Student: The target is a formylglycine-generating sulfatase enzyme domain protein from Leptospira kirschneri, possibly just one domain of it: MSSIPINAVKFISFLFLAGLFNFYNLSAKDTTITFDDQQSILNWFDAEAFCRNQGKRLPEYKEMESAKKSGITSQWKEKNDKDSIARPEYWVSNDVVKEASFFPIYFEYTDLQMMADKKSKKLVRCVKDSAMERRIASSKSIESWSSYL

The starting design is a 69-residue minibinder: MATADELFEELKAALEAGDEEEARRVQQEMLDQGAVLSKDQIKELVQNFADTKEMQEFLKELYRILQAQ

Structure prediction before any mutation:
């Protein structure tokens, strides 16, 4: 049996206390969202169907917030500028009867969910949830932690 | 001294008129008084007036200032 140096044990134990919790959560939260490179302008009903017919979905509001905070959405600015879209507002999946939420990418007041009539036309980028493709392999439970965003 | 709701109505009227100078005057008065707009008031401004990049930048600055209080 090989012995482990005392300083290596202390170093590993310290990293275990702080890092194991993060590594477990990080690995278990390794559910990725991939946004479409192309975007469309559709009413909410057509947007929802458009994404679903491709095996995709509309993003959730919290997913859009996370994407903006992480900088993913910054690349969409060039596309919107090129297309002369002055008011880039994106449909999300969150809805109530005749209205649905949208994400005004130009605004920083993220704790306010604005809603619009589902017949209104807004931008659409579908997402594919890698966890949906790995459903057979996933045990789940950890999915509940990602709902905070 | 105007109330926060009165300042909100003044701001809305200035924005409806496209009067940037008046809108900035009202914004400064809100800051000077420590006026706070409700989430519904901010939502209304964004939904009605965020049609141009210029207006979007004004509303972003307003939000930032009022949140910093």
């Amino acid at each position: 049996m090989s012995s482990i140096p005392i300083n290596a044990v202390k170093f590993i134990s310290f990293l275990f206390l702080a890092g194991l919790f993060n590594f477990y959560n990080l690995s278990a939260k390794d559910t990725t969202i991939t946004f479409d490179d192309q975007q469309s302008i559709l009413n909410w009903f057509d947007a929802e169907a458009f994404c679903r017919n491709q095996g995709k979905r509309l993003p959730e509001y919290k997913e859009m917030e996370s994407a903006k905070k992480s900088g993913i959405t910054s690349q969409w600015k060039e596309k919107n500028d090129k297309d002369s879209i002055a008011r880039p507002e994106y449909w999300v999946s969150n809805d109530v009867v005749k209205e649905a939420s949208f994400f005004p990418i130009y605004f920083e007041y993220t704790d306010l969910q604005m809603m619009a009539d589902k017949k209104s036309k807004k931008l659409v980028r579908c997402v594919k949830d890698s966890a949906m493709e790995r459903r057979i392999a996933s045990s789940k439970s950890i999915e509940s932690w990602s709902s905070y965003l | 001294m105007a109330t926060a709701d009165e300042l909100f109505e003044e701001l809305k009227a200035a924005l409806e008129a496209g009067d940037e100078e008046e809108a900035r005057r009202v914004q400064q008065e809100m800051l000077d008084q420590g006026a706070v707009l409700s989430k519904d008031q901010i939502k209304e401004l964004v939904q009605n007036f965020a049609d141009t990049k210029e207006m979007q930048e004004f509303l972003k600055e307003l939000y930032r200032i009022l949140q910093a209080q």

How does it sit?

Tutor: All structures and binding effects here come from computation rather than measurement. The binder sets helices 3 and 4 mainly against target loops. On helix 3, K39 pairs with target D111, K43 rests on L112, and V46 and Q47 hydrogen-bond through their backbones to R87. In the connecting loop, A50 touches target Y106 and D51 pairs with R87. On helix 4, K53 pairs with target D81, while Q56, K60 and Y63 line up along Y106, F107 and Y109.

Student: Each step modifies the baseline, the best design so far. What does A50W do to the binder's loop, where alanine touches target Y106?

Tutor: It is predicted to impair binding, and the variant has no reliable placement on the target. There is probably too little room beside Y106 for tryptophan's double ring.

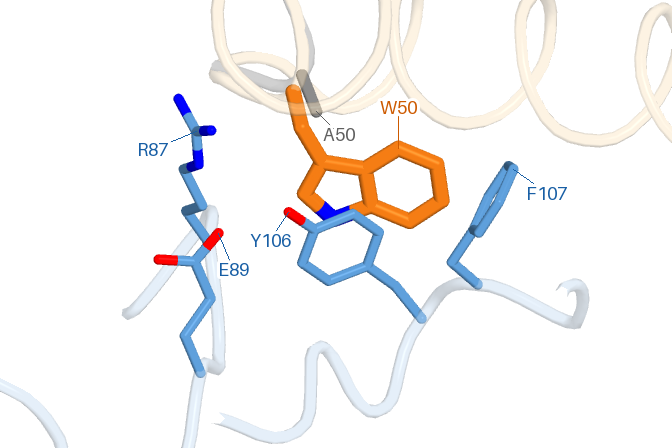
A50W overlaid on the earlier pose near target R87, E89, Y106 and F107, with the old side chain gray, the new one orange and target residues blue. These views use one predicted model apiece and draw its polar contacts as dashes; the text follows the consensus of the predictions, so the two can differ.

Student: L59 on helix 4 only grazes target F107. What about L59F?

Tutor: Predicted affinity decreases, with no convincing bound structure. Leucine may help pack the binder's own helices, which a wider, stiffer ring could disturb.

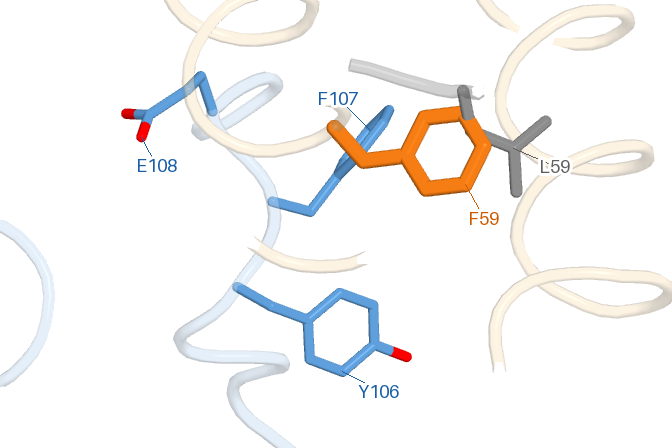
L59F overlaid on the earlier pose, with target Y106, F107 and E108.

Student: And K43F/Q47F/A50Y? K43 touches target L112 and A50 touches Y106, while Q47 lies on M114 and hydrogen-bonds to R87 and the M115 backbone.

Tutor: This variant is less likely to bind, by the model, and its position is uncertain. Three new rings may crowd the interface, but their effects cannot be separated here.

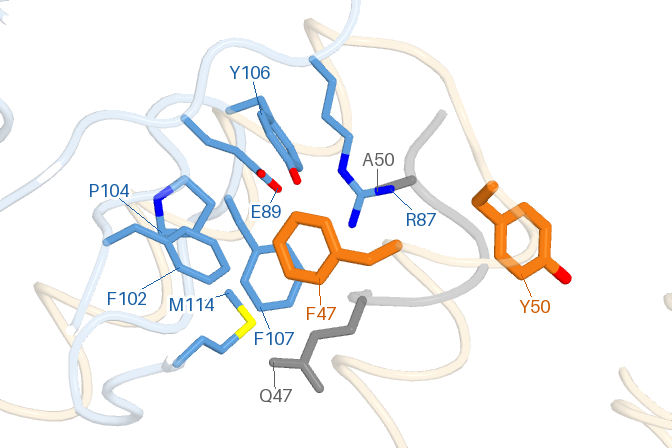
Q47F and A50Y overlaid on the earlier pose, with target R87, E89, F102, P104, Y106, F107 and M114.

Student: E20L/Q47N/F49G shortens that same glutamine and changes two residues without steady target contacts, on helices 2 and 3. What happens?

Tutor: The combination is predicted to impair binding, and no dependable complex emerges. Glycine removes a large side chain and tends to loosen helices, so the fold may suffer, though this step cannot single out one replacement.

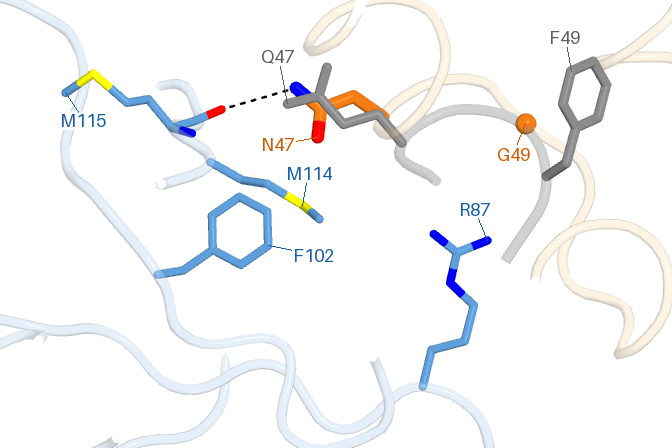
Q47N and F49G, with target R87, F102, M114 and M115.

Student: K60 on helix 4 lies against target F107. How does K60N fare?

Tutor: Predicted affinity increases, and this becomes the baseline. N60 touches F107 and E108 and hydrogen-bonds to the backbones of Y106 and E108. Asparagine's short amide can both donate and accept hydrogen bonds, which probably suits the exposed backbone of this loop.

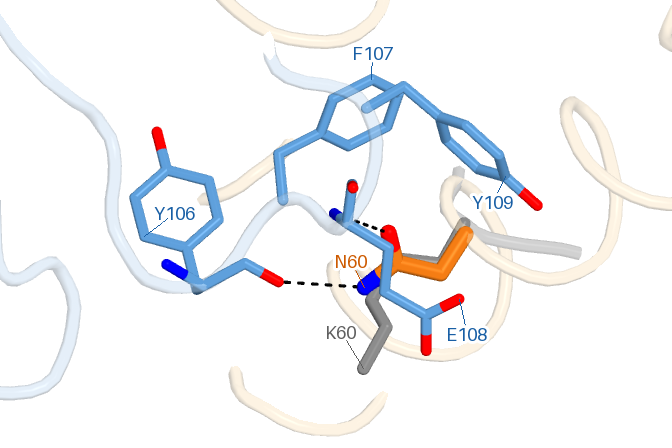
K60N, with target Y106, F107, E108 and Y109.

Student: Binder Y63 now touches target F107, Y109 and L112 and hydrogen-bonds to D111. What follows from Y63L?

Tutor: A large decrease in predicted affinity, without a trustworthy bound arrangement. Leucine is hydrophobic, but it lacks the broad ring and the hydroxyl, and tyrosine probably uses both to span this patch.

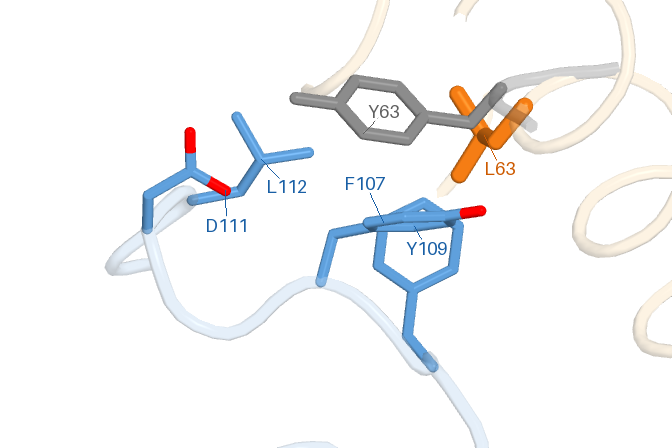
Y63L overlaid on the earlier pose, with target F107, Y109, D111 and L112.

Student: What about Q47N alone? In this baseline, Q47 keeps just its backbone hydrogen bond to target R87.

Tutor: It is predicted to improve binding greatly and is carried forward. N47 retains that bond and gains contact with M114. The shorter amide may fit more neatly, though one contact hardly explains so large a change. Its earlier combination probably suffered from the other replacements, although that design also lacked N60.

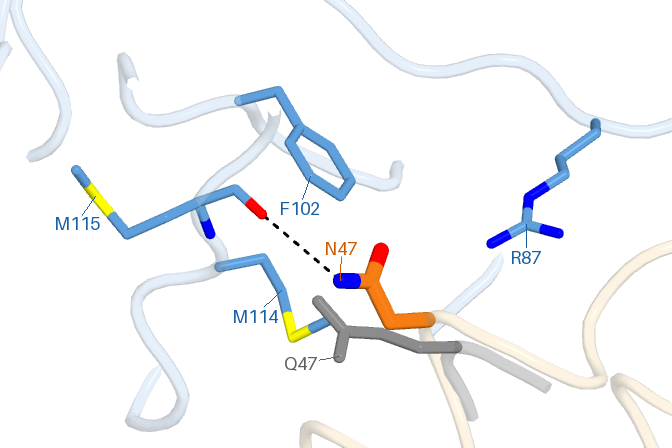
Q47N, with target R87, F102, M114 and M115.

Student: Consider K43L/V46Q/Y63W. K43 now touches target L112 and M114 and bonds to the Q113 backbone. V46 bonds to R87 and lies on Y106, F107 and M114. Y63 covers F107, Y109, D111 and L112, bonding to D111.

Tutor: The variant is far less likely to bind, by the model, and has no well-defined placement. Glutamine puts a polar group in a hydrophobic patch, and tryptophan changes the ring's shape and drops the hydroxyl. Either could matter, as could losing the lysine.

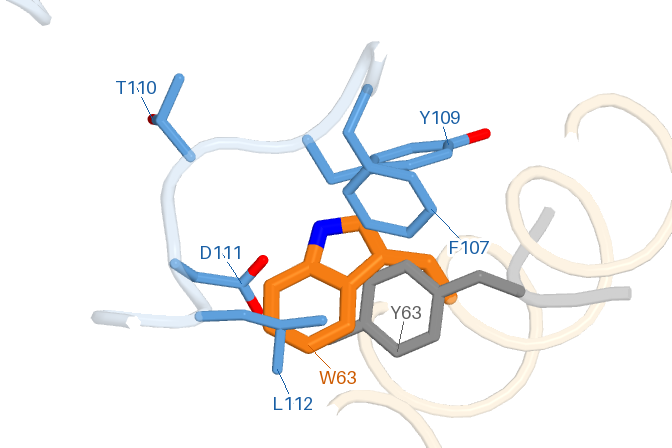
Y63W overlaid on the earlier pose, with target F107, Y109, T110, D111 and L112.

Student: And K43F by itself, where lysine meets target L112, M114 and the Q113 backbone?

Tutor: Predicted affinity decreases. F43 keeps the L112 and M114 contacts but loses the hydrogen bond. Binder I42 gains contact with F107 and Y109, and Y63 with E108, while both K39 and Y63 lose their hold on target D111. The ring seems to shift the neighboring packing unfavorably.

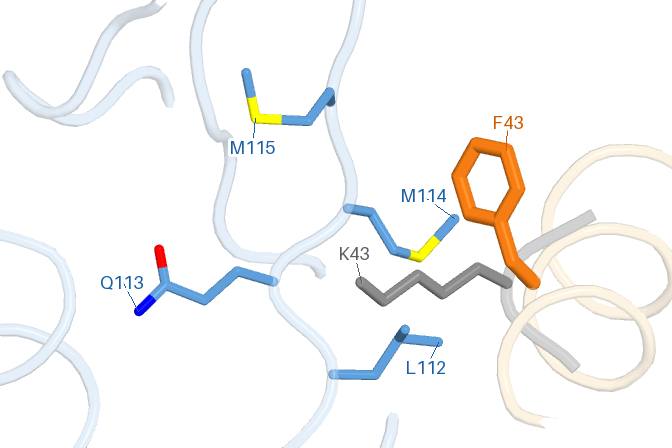
K43F, with target L112, Q113, M114 and M115.

Student: R64 on helix 4 rests on target Y109. What does R64K do?

Tutor: Predicted affinity is essentially unchanged, so the baseline keeps arginine. K64 also rests on Y109, suggesting that either long, positive side chain can serve.

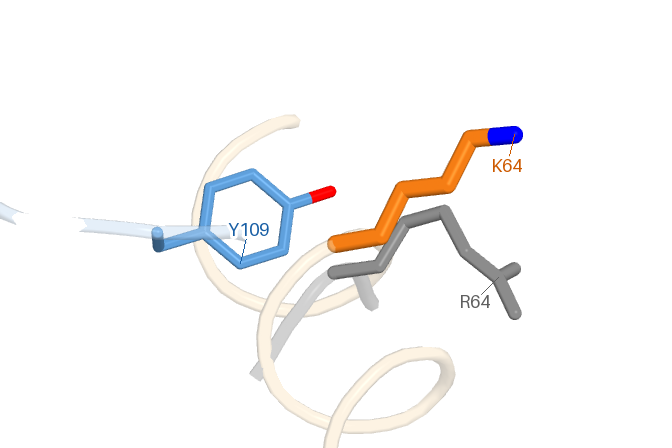
R64K, with target Y109.

Student: Binder N60 touches target F107 and E108 and bonds to the Y106 and E108 backbones. What about N60L?

Tutor: It is predicted to impair binding severely, leaving no credible complex. Leucine is close to asparagine in size, but its side chain cannot hydrogen-bond. Together with K60N, this suggests that the short amide matters more than bulk.

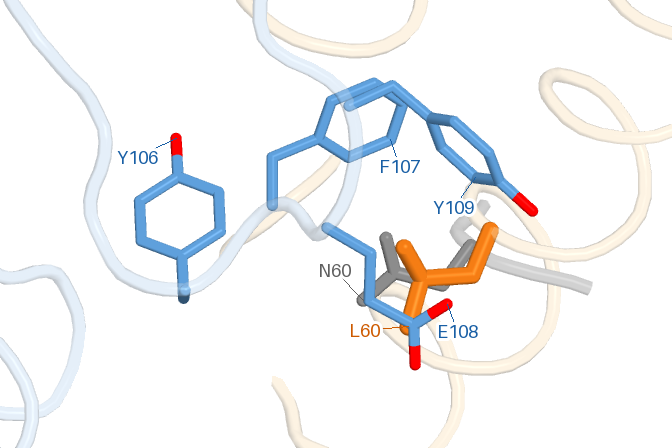
N60L overlaid on the earlier pose, with target Y106, F107, E108 and Y109.

Student: Q67, near the end of helix 4, hydrogen-bonds to target D111. How does Q67K turn out?

Tutor: The design is more likely to bind, by the model, and becomes the baseline. K67 forms a salt bridge with D111 and lies against Y109, so both its charged tip and its hydrocarbon stem probably help. Meanwhile, binder K43 moves its hydrogen bond from the Q113 backbone to that of L112.

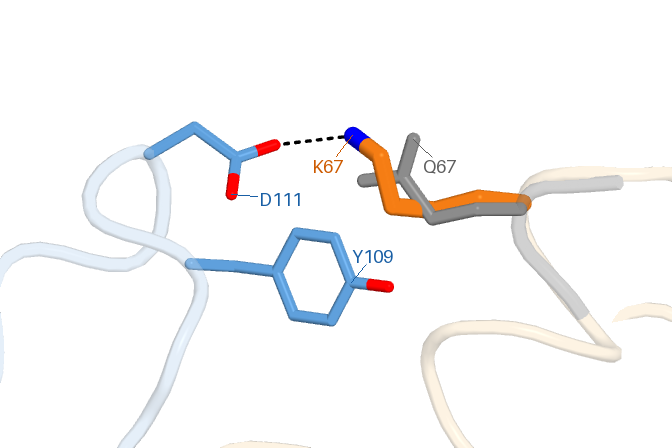
Q67K, with target Y109 and D111.

Student: With K43 bonded there and touching target L112 and M114, what does K43Y do?

Tutor: Predicted affinity decreases. Y43 keeps M114 and bonds to the M115 backbone, but gives up L112. As with phenylalanine, a bulky ring seems a poor fit, even when it can hydrogen-bond.

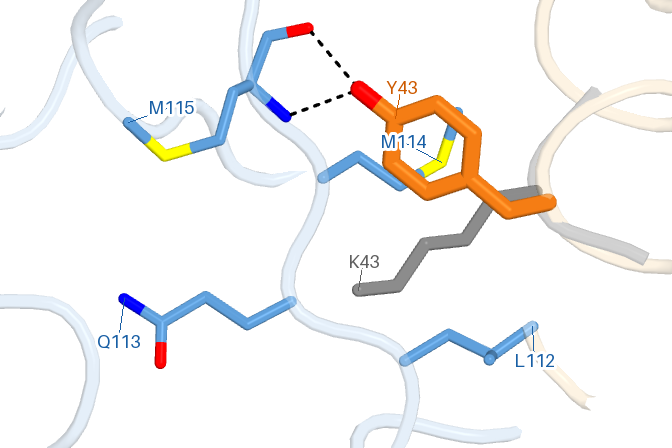
K43Y, with target L112, Q113, M114 and M115.

Student: F58 on helix 4 has no steady contact with the target. What about F58V?

Tutor: It is predicted to impair binding greatly. V58 makes no steady contact either. Binder I42 gains contact with target L112, and K43 loses its bond to that residue's backbone, which explains little. Phenylalanine may support the binder's core, where valine would fill less space and suit the helix less well.

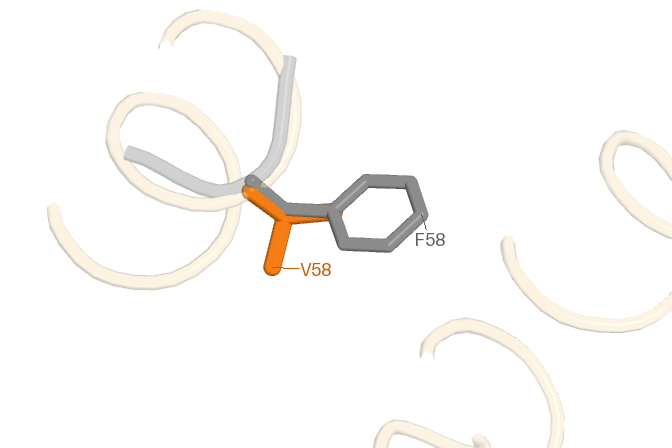
F58V, with no target residue close enough to be drawn.

Student: K53 on helix 4 forms a salt bridge with target D81. What happens when K53E reverses its charge?

Tutor: Predicted affinity stays about the same, and the baseline keeps lysine. E53 pairs with target K77 but sits near the like charge of D81, while binder I42 gains contact with L112. With both charges nearby, the target probably offers either residue a similar trade.

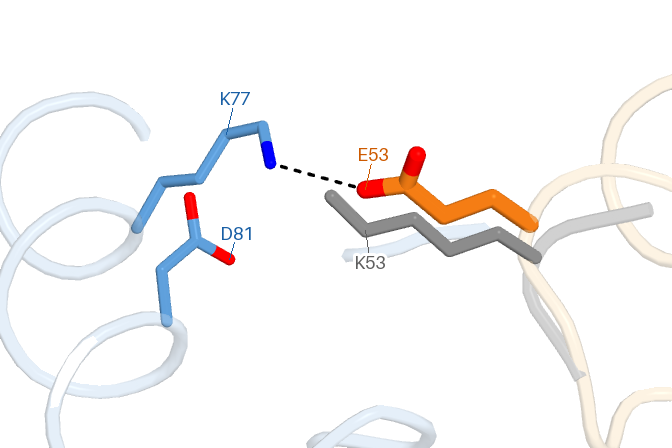
K53E, with target K77 and D81.

Student: And E10R/K43S/L66R? E10 on helix 1 and L66 on helix 4 have no steady target contacts, while K43 touches L112 and M114 and bonds to the L112 backbone.

Tutor: Together they are predicted to improve binding, and all three are carried forward. Neither arginine makes steady contact, and S43 touches only M114. Binder V46 and N47 now reach target F102, and N47 bonds to the M115 backbone, while K39 loses its D111 salt bridge and V46 leaves F107. Serine may let helix 3 settle differently, but the arginines also make the binder more positive, so no single replacement can take the credit.

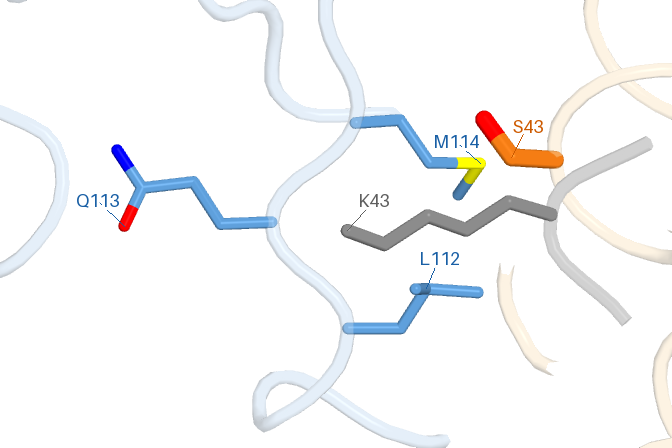
K43S, with target L112, Q113 and M114.

Student: D51, in the binder's loop, forms a salt bridge with target R87. What does D51P do?

Tutor: Predicted affinity decreases sharply, and the model finds no reliable placement. Proline removes the charge and constrains the backbone, and either could unsettle the loop beside R87.

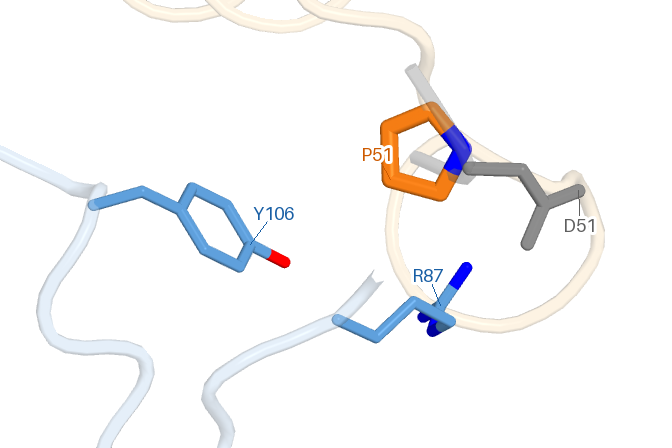
D51P overlaid on the earlier pose, with target R87 and Y106.

Student: Which design comes out best overall?

Tutor: The one carrying E10R/K43S/Q47N/K60N/L66R/Q67K. Its modelled interface is confident, and its predicted affinity is far above that of the start: MATADELFERLKAALEAGDEEEARRVQQEMLDQGAVLSKDQISELVNNFADTKEMQEFLNELYRIRKAQ

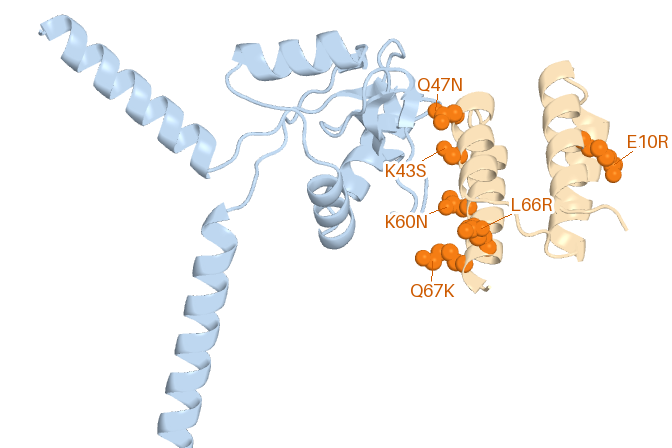
The whole final complex, with the target pale blue, the binder pale orange and the side chains that differ from the start as orange spheres.

Student: So what does this target want from a binder?

Tutor: The predictions favor a helix 4 matched to the target loop from Y106 to L112. That means asparagine at 60 for the loop's backbone, tyrosine at 63 for the hydrophobic patch and D111, and lysine at 67 for D111 and Y109. Arginine or lysine serves at 64, and either lysine or glutamate at 53.

Around target R87, they favor asparagine at 47, a small alanine at 50 and aspartate at 51. V46 lies on target F102 and M114, and Q56 meets A86 and Y106, though neither is tested alone. Serine works at 43, at least alongside the two new arginines.

They disfavor aromatic rings at 43, 50 and 59, leucine at 60 or 63, and proline at 51. They also favor keeping F58, which probably supports the interface from within the binder.